A binder for this bacterial toxin, from Pseudomonadota, had to suit several kinds of chemistry at once. The site combined a strand offering backbone hydrogen bonds with helices on which nonpolar side chains lay among charged ones. Covering nonpolar surface is generally favorable, but stripping water from a neighboring charge is costly.

The target sequence, possibly a single domain of the toxin, was: MKKLSLRITKVADQDLDDLYTEGFTTWGEAQADRYYDGLLERFERICEHPKMYPAVDDIREGYRRSVYEKHAIYYVVEGEAVEIRAVVKYQDVGSRL

The starting design was a 65-residue minibinder: DPNETYYASAYAKEVEKAKAKTEEIARKHPGDKTLVRLAERLWRGWIKLYKLLKRIQDELEAANQ

The binder met the toxin through a loop near its N-terminus, a little of its first helix and a long stretch of its second. Every structure and binding effect described here was computed, and none was measured. Each design was made from, and compared with, the best one so far, called the reference.

The first design put arginine in place of Leu42 and tyrosine in place of Leu52, both on the binder's second helix. Leu42 had rested against the toxin's Asp17 and Tyr20, and Leu52 against its Leu6, Leu40 and Glu44. The pair ranked far worse than the start, and no reliable bound structure emerged. Larger, more polar side chains may have fitted poorly here, but their effects could not be separated.

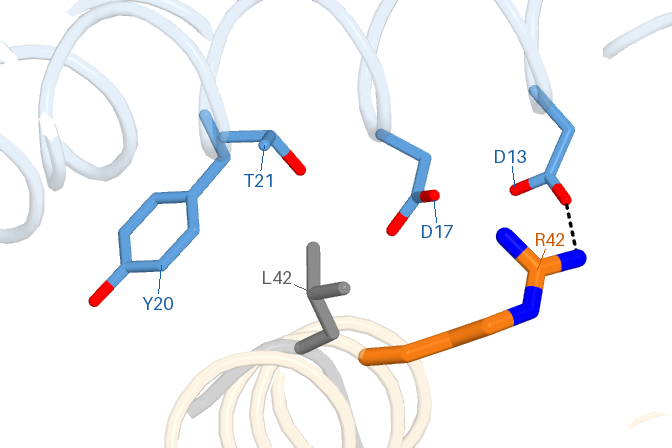
Arginine in place of binder Leu42, with the old side chain gray, the new one orange, and toxin Asp13, Asp17, Tyr20 and Thr21 blue. The close-ups each come from a single predicted structure, whose polar contacts are dashed; the text follows the consensus of the predictions, so the two can differ.

Next came phenylalanine in place of Leu52, with tyrosine in place of Glu59. The leucine had lain beside the toxin's Leu6 and Leu40, and the glutamate had formed a salt bridge with its Lys3. These mutations were predicted to diminish binding greatly, and the binder could not be placed with confidence. Crowding at position 52 and loss of the charge pair were both plausible causes.

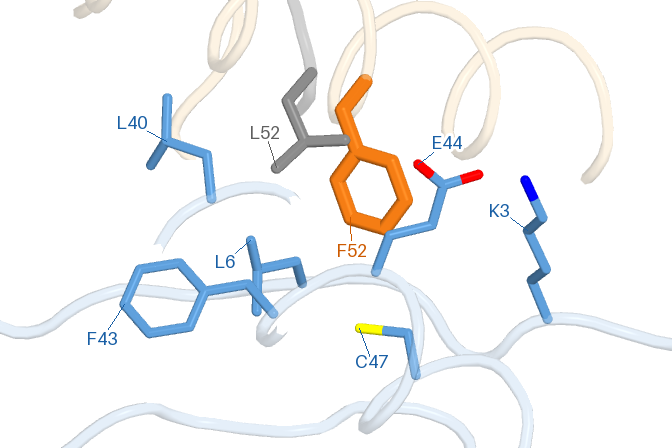
Phenylalanine in place of binder Leu52, near toxin Leu6, Leu40, Phe43, Glu44 and Cys47.

Phenylalanine in place of Leu52 was then paired with proline in place of Leu60, which had touched the toxin's Lys3, Leu4 and Ser5 from late in the second helix. This design ranked far worse, with no dependable model of the complex. Proline lacks the backbone hydrogen that a helix uses, so it may have frayed this end. The phenylalanine was also suspect.

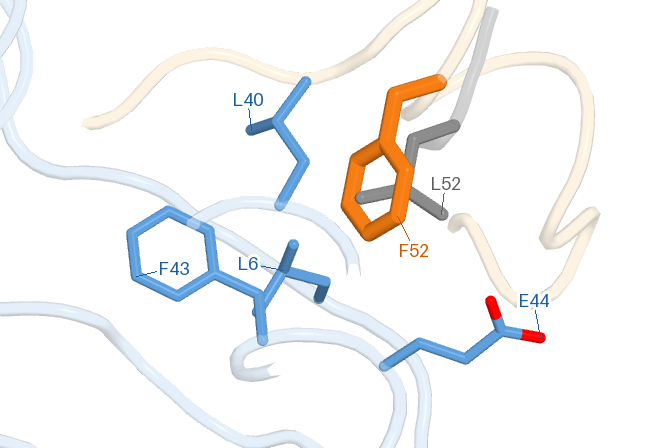
Phenylalanine in place of binder Leu52, beside toxin Leu6, Leu40, Phe43 and Glu44.

Another design carried lysine in place of Arg37 and arginine in place of Leu53, both in the second helix. Arg37 had leaned on the toxin's Phe24 and paired with its Glu29; Leu53 had touched its Leu6. Predicted binding diminished sharply, leaving the new contacts uncertain. Bringing a charge against the toxin's leucine seemed the likelier problem, though neither mutation was tested alone.

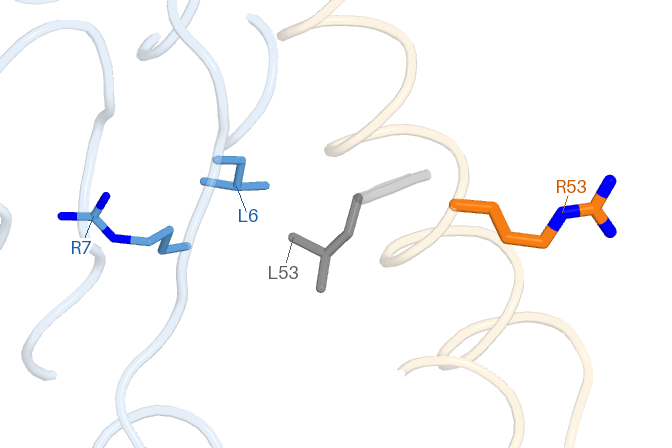
Arginine in place of binder Leu53, overlaid on the reference near toxin Leu6 and Arg7.

Leucine in place of Tyr11 came with phenylalanine in place of Leu53. From the first helix, Tyr11 had hydrogen-bonded to the toxin's Asp13, while Leu53 had met its Leu6. The design ranked far worse and gave no convincing binding arrangement. Leucine could not supply that hydrogen bond, and phenylalanine may have been too bulky.

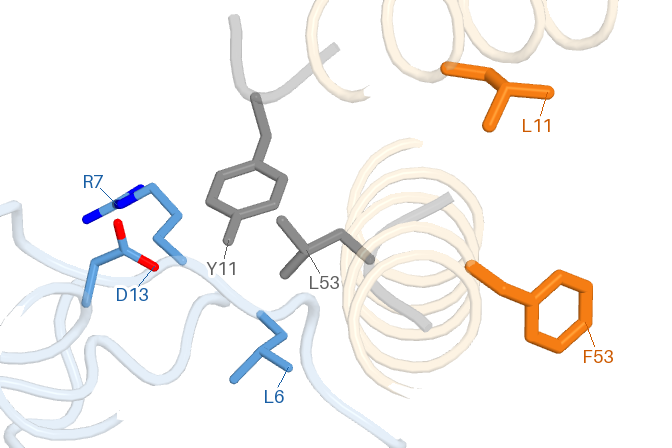
Phenylalanine in place of binder Leu53 and leucine in place of Tyr11, overlaid on the reference with toxin Leu6, Arg7 and Asp13.

A single mutation put valine in place of Thr5, a loop residue that had touched the toxin's Ile8, Thr9 and Glu83. It was predicted to diminish binding greatly, and the binder's position became uncertain. Valine merely replaces threonine's hydroxyl with a methyl, and the contacts did not explain so large an effect.

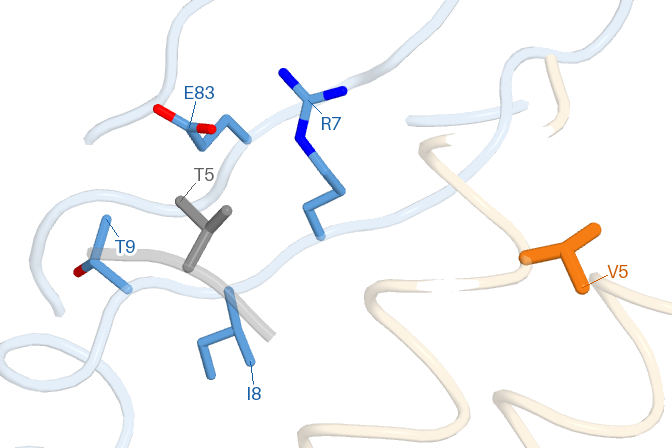
Valine in place of binder Thr5, overlaid on the reference beside toxin Arg7, Ile8, Thr9 and Glu83.

The next design combined alanine in place of Arg37 with proline in place of Arg55. Arg37 had engaged the toxin's Phe24 and Glu29, and Arg55 had paired with its Glu44 while lying near its like-charged Lys3. The ranking was far worse, with no trustworthy complex. Neither replacement could keep a salt bridge, and proline probably distorted the second helix.

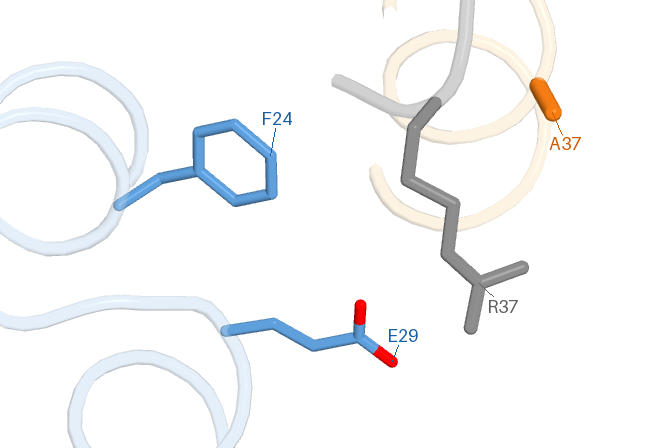
Alanine in place of binder Arg37, overlaid on the reference near toxin Phe24 and Glu29.

Tryptophan in place of Arg37 and proline in place of Glu59 changed the binder's partners for toxin Glu29 and Lys3, respectively. Together they were predicted to diminish binding steeply, with no clear placement of the binder. The lost charge pairs, the bulky ring or the helical proline might have been responsible.

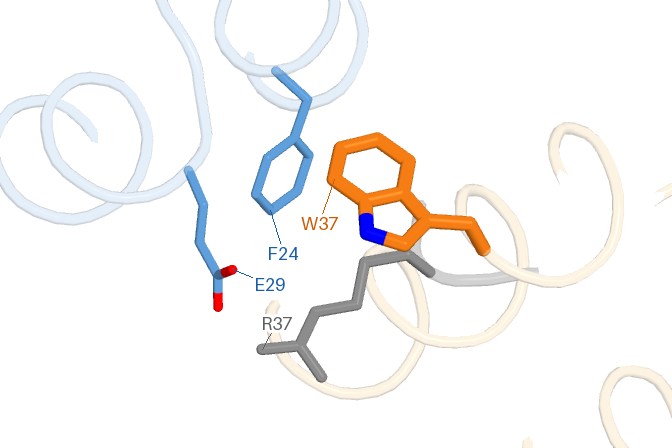
Tryptophan in place of binder Arg37, beside toxin Phe24 and Glu29.

In the binder's loop, aspartate was put in place of Tyr7, which had rested against the toxin's Arg7. The design ranked about the same, so the start remained the reference. Aspartate still touched that arginine, although no salt bridge appeared. The aromatic ring seemed dispensable here.

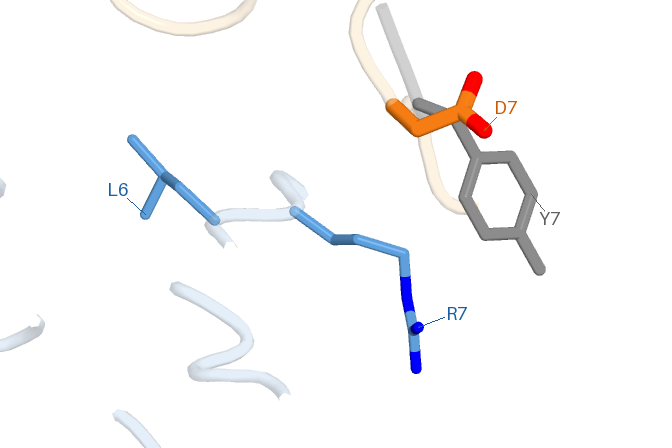
Aspartate in place of binder Tyr7, near toxin Leu6 and Arg7.

On the second helix, phenylalanine in place of Leu38 accompanied valine in place of Ile56. Leu38 had nestled among the toxin's Tyr20, Thr21 and Phe24, and Ile56 against its Lys3, Ser5 and Leu6. This combination ranked far worse, and its contacts could not be read reliably. Both positions stayed nonpolar, suggesting too much bulk at 38, too little reach at 56, or both.

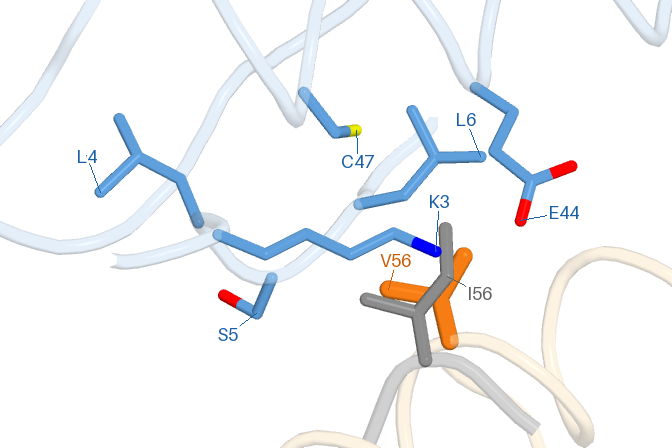
Valine in place of binder Ile56, near toxin Lys3, Ser5, Leu6, Glu44 and Cys47.

Arginine in place of Glu4 reversed a charge in the binder's loop. The glutamate had held the toxin's Lys10 through a salt bridge and a hydrogen bond between backbones. The mutation was predicted to boost binding, and this design became the reference. Arg4 kept only the backbone bond, and the binder's Tyr6 no longer touched toxin Asp13. Those contacts did not explain the gain, though extra positive charge may have suited a site with many acidic residues.

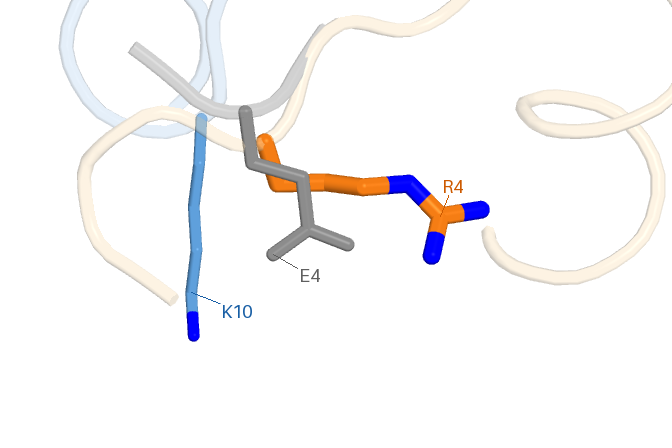
Arginine in place of binder Glu4, beside toxin Lys10.

With Arg4 carried forward, the next design had leucine in place of Lys48. That second-helix lysine had lain against the toxin's Tyr36 and paired with its Asp37. The change ranked far worse and yielded no credible bound model. Leucine offered the aspartate no partner, suggesting that the charge mattered here.

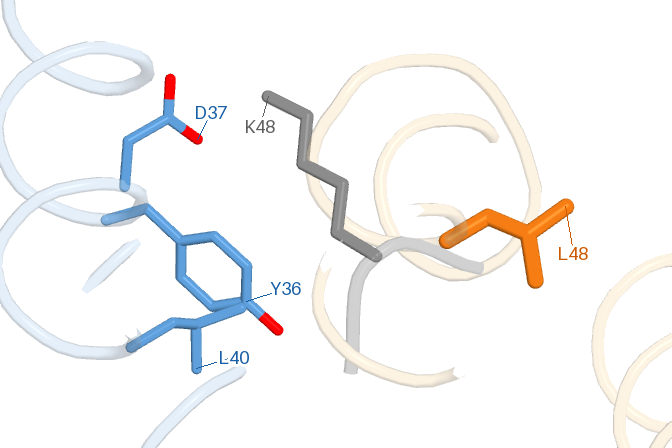
Leucine in place of binder Lys48, overlaid on the reference with toxin Tyr36, Asp37 and Leu40.

Valine in place of Thr5 was then tried on the Arg4 reference, where the threonine touched only the toxin's Glu83. Predicted binding diminished greatly, and the binder's placement was unresolved. Again the contacts offered no reason.

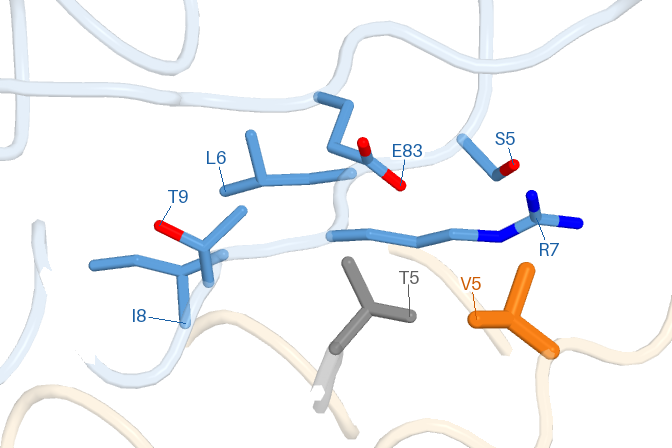
Valine in place of binder Thr5, overlaid on the reference near toxin Arg7, Ile8, Thr9 and Glu83.

Phenylalanine in place of Leu60 enlarged a side chain that had touched the toxin's Lys3, Leu4 and Ser5. Predicted binding was essentially unchanged, and the mutation was not kept. The ring met toxin Leu4, Ser5 and Glu80, while the binder's Ile56 reached toxin Glu44. This end of the helix apparently had room to spare.

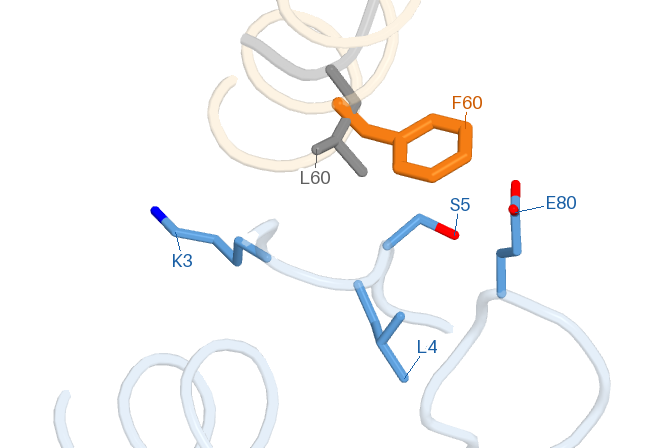
Phenylalanine in place of binder Leu60, near toxin Lys3, Leu4, Ser5 and Glu80.

Another design joined valine in place of Thr5 to leucine in place of Ile56. The threonine had touched the toxin's Glu83, and the isoleucine its Lys3, Ser5 and Leu6. The pair ranked better and entered the reference. Val5 touched toxin Arg7 and Glu83, while Leu56 traded toxin Ser5 for Glu44 and Cys47. The binder's Leu60 shifted to toxin Lys2 and Glu80, and binder Asn64 hydrogen-bonded to that lysine. Since valine alone had ranked far worse, Leu56 made the difference; whether valine added anything remained unknown. Leucine branches farther from the backbone than isoleucine, which may have improved its reach.

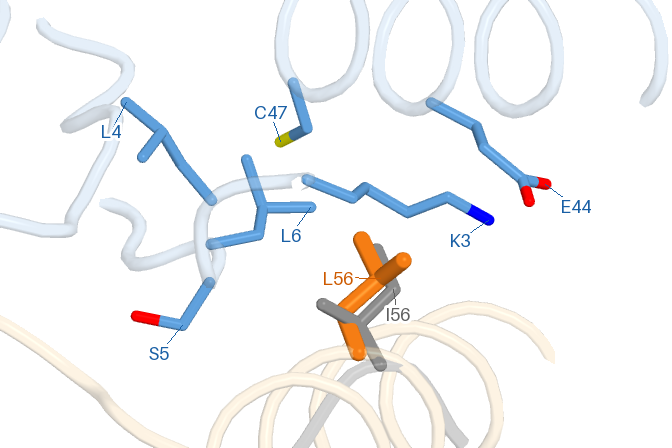
Leucine in place of binder Ile56, near toxin Lys3, Ser5, Leu6, Glu44 and Cys47.

Midway along the second helix, lysine was put in place of Trp46, which had touched and hydrogen-bonded to the toxin's Asp17. This was predicted to boost binding and gave a new reference. Lys46 formed salt bridges with toxin Asp13 and Asp17. Binder Tyr6 also met toxin Thr9, while binder Glu14 came near the like-charged toxin Asp13. A flexible positive side chain probably suited the two aspartates better than a neutral ring.

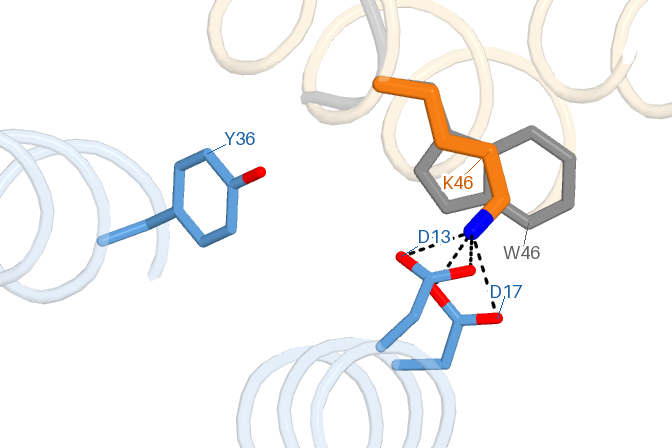
Lysine in place of binder Trp46, beside toxin Asp13, Asp17 and Tyr36.

Aspartate in place of Arg41 reversed a second-helix charge. The arginine had rested on the toxin's Tyr20 and formed salt bridges with its Glu29 and Asp33. The design ranked about the same and was not kept. Asp41 hydrogen-bonded to toxin Tyr20 but sat near both acidic residues, and binder Thr34 met toxin Phe24. Those new contacts may have offset the repulsion, though they hardly explained such tolerance.

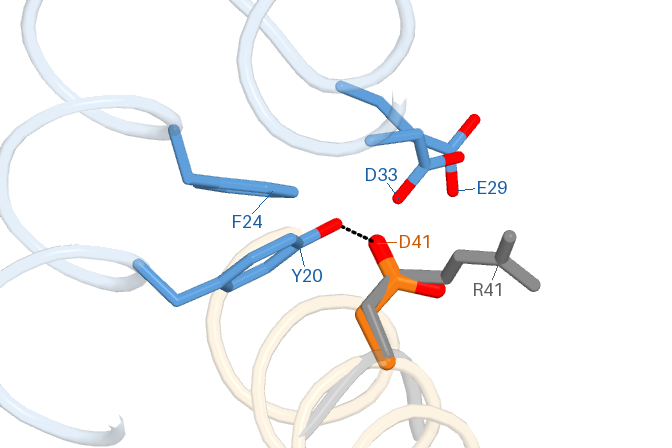
Aspartate in place of binder Arg41, near toxin Tyr20, Phe24, Glu29 and Asp33.

The best design carried Arg4, Val5, Lys46 and Leu56, and ranked far better than the start, with a confidently predicted interface. Its sequence was: DPNRVYYASAYAKEVEKAKAKTEEIARKHPGDKTLVRLAERLWRGKIKLYKLLKRLQDELEAANQ

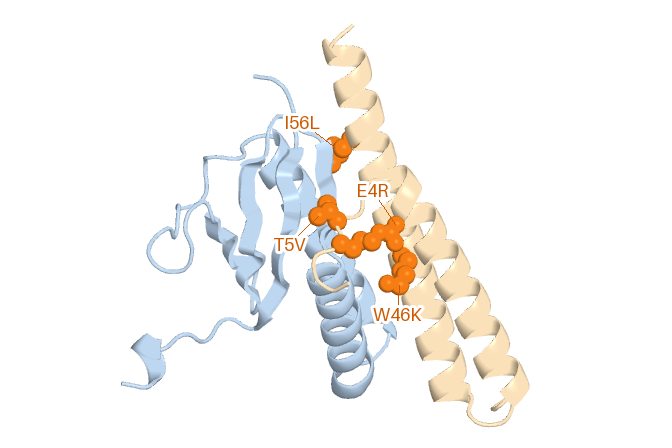
The final complex, with the toxin pale blue, the binder pale orange, and side chains that differ from the start as orange spheres.

The predictions favored a binder whose loop, at positions 4 and 6, hydrogen-bonded to the backbone of toxin Lys10 and Ile8, with arginine preferred over glutamate at 4. Along the second helix they favored leucines: 38 and 42 against toxin Tyr20, and 49, 52, 53 and 56 over the patch around toxin Leu6, Ile8 and Leu40. They also favored lysines at 46 and 48, facing toxin Asp13, Asp17 and Asp37. Binder Arg37, Arg55 and Glu59 supplied further salt bridges, though none was tested alone, while positions 7, 41 and 60 each tolerated a substitution. The predictions disfavored leucine at 48, valine at 5 without Leu56 and, judging only from paired mutations, prolines in the second helix and aromatic or charged replacements for its leucines at 38, 42, 52 and 53.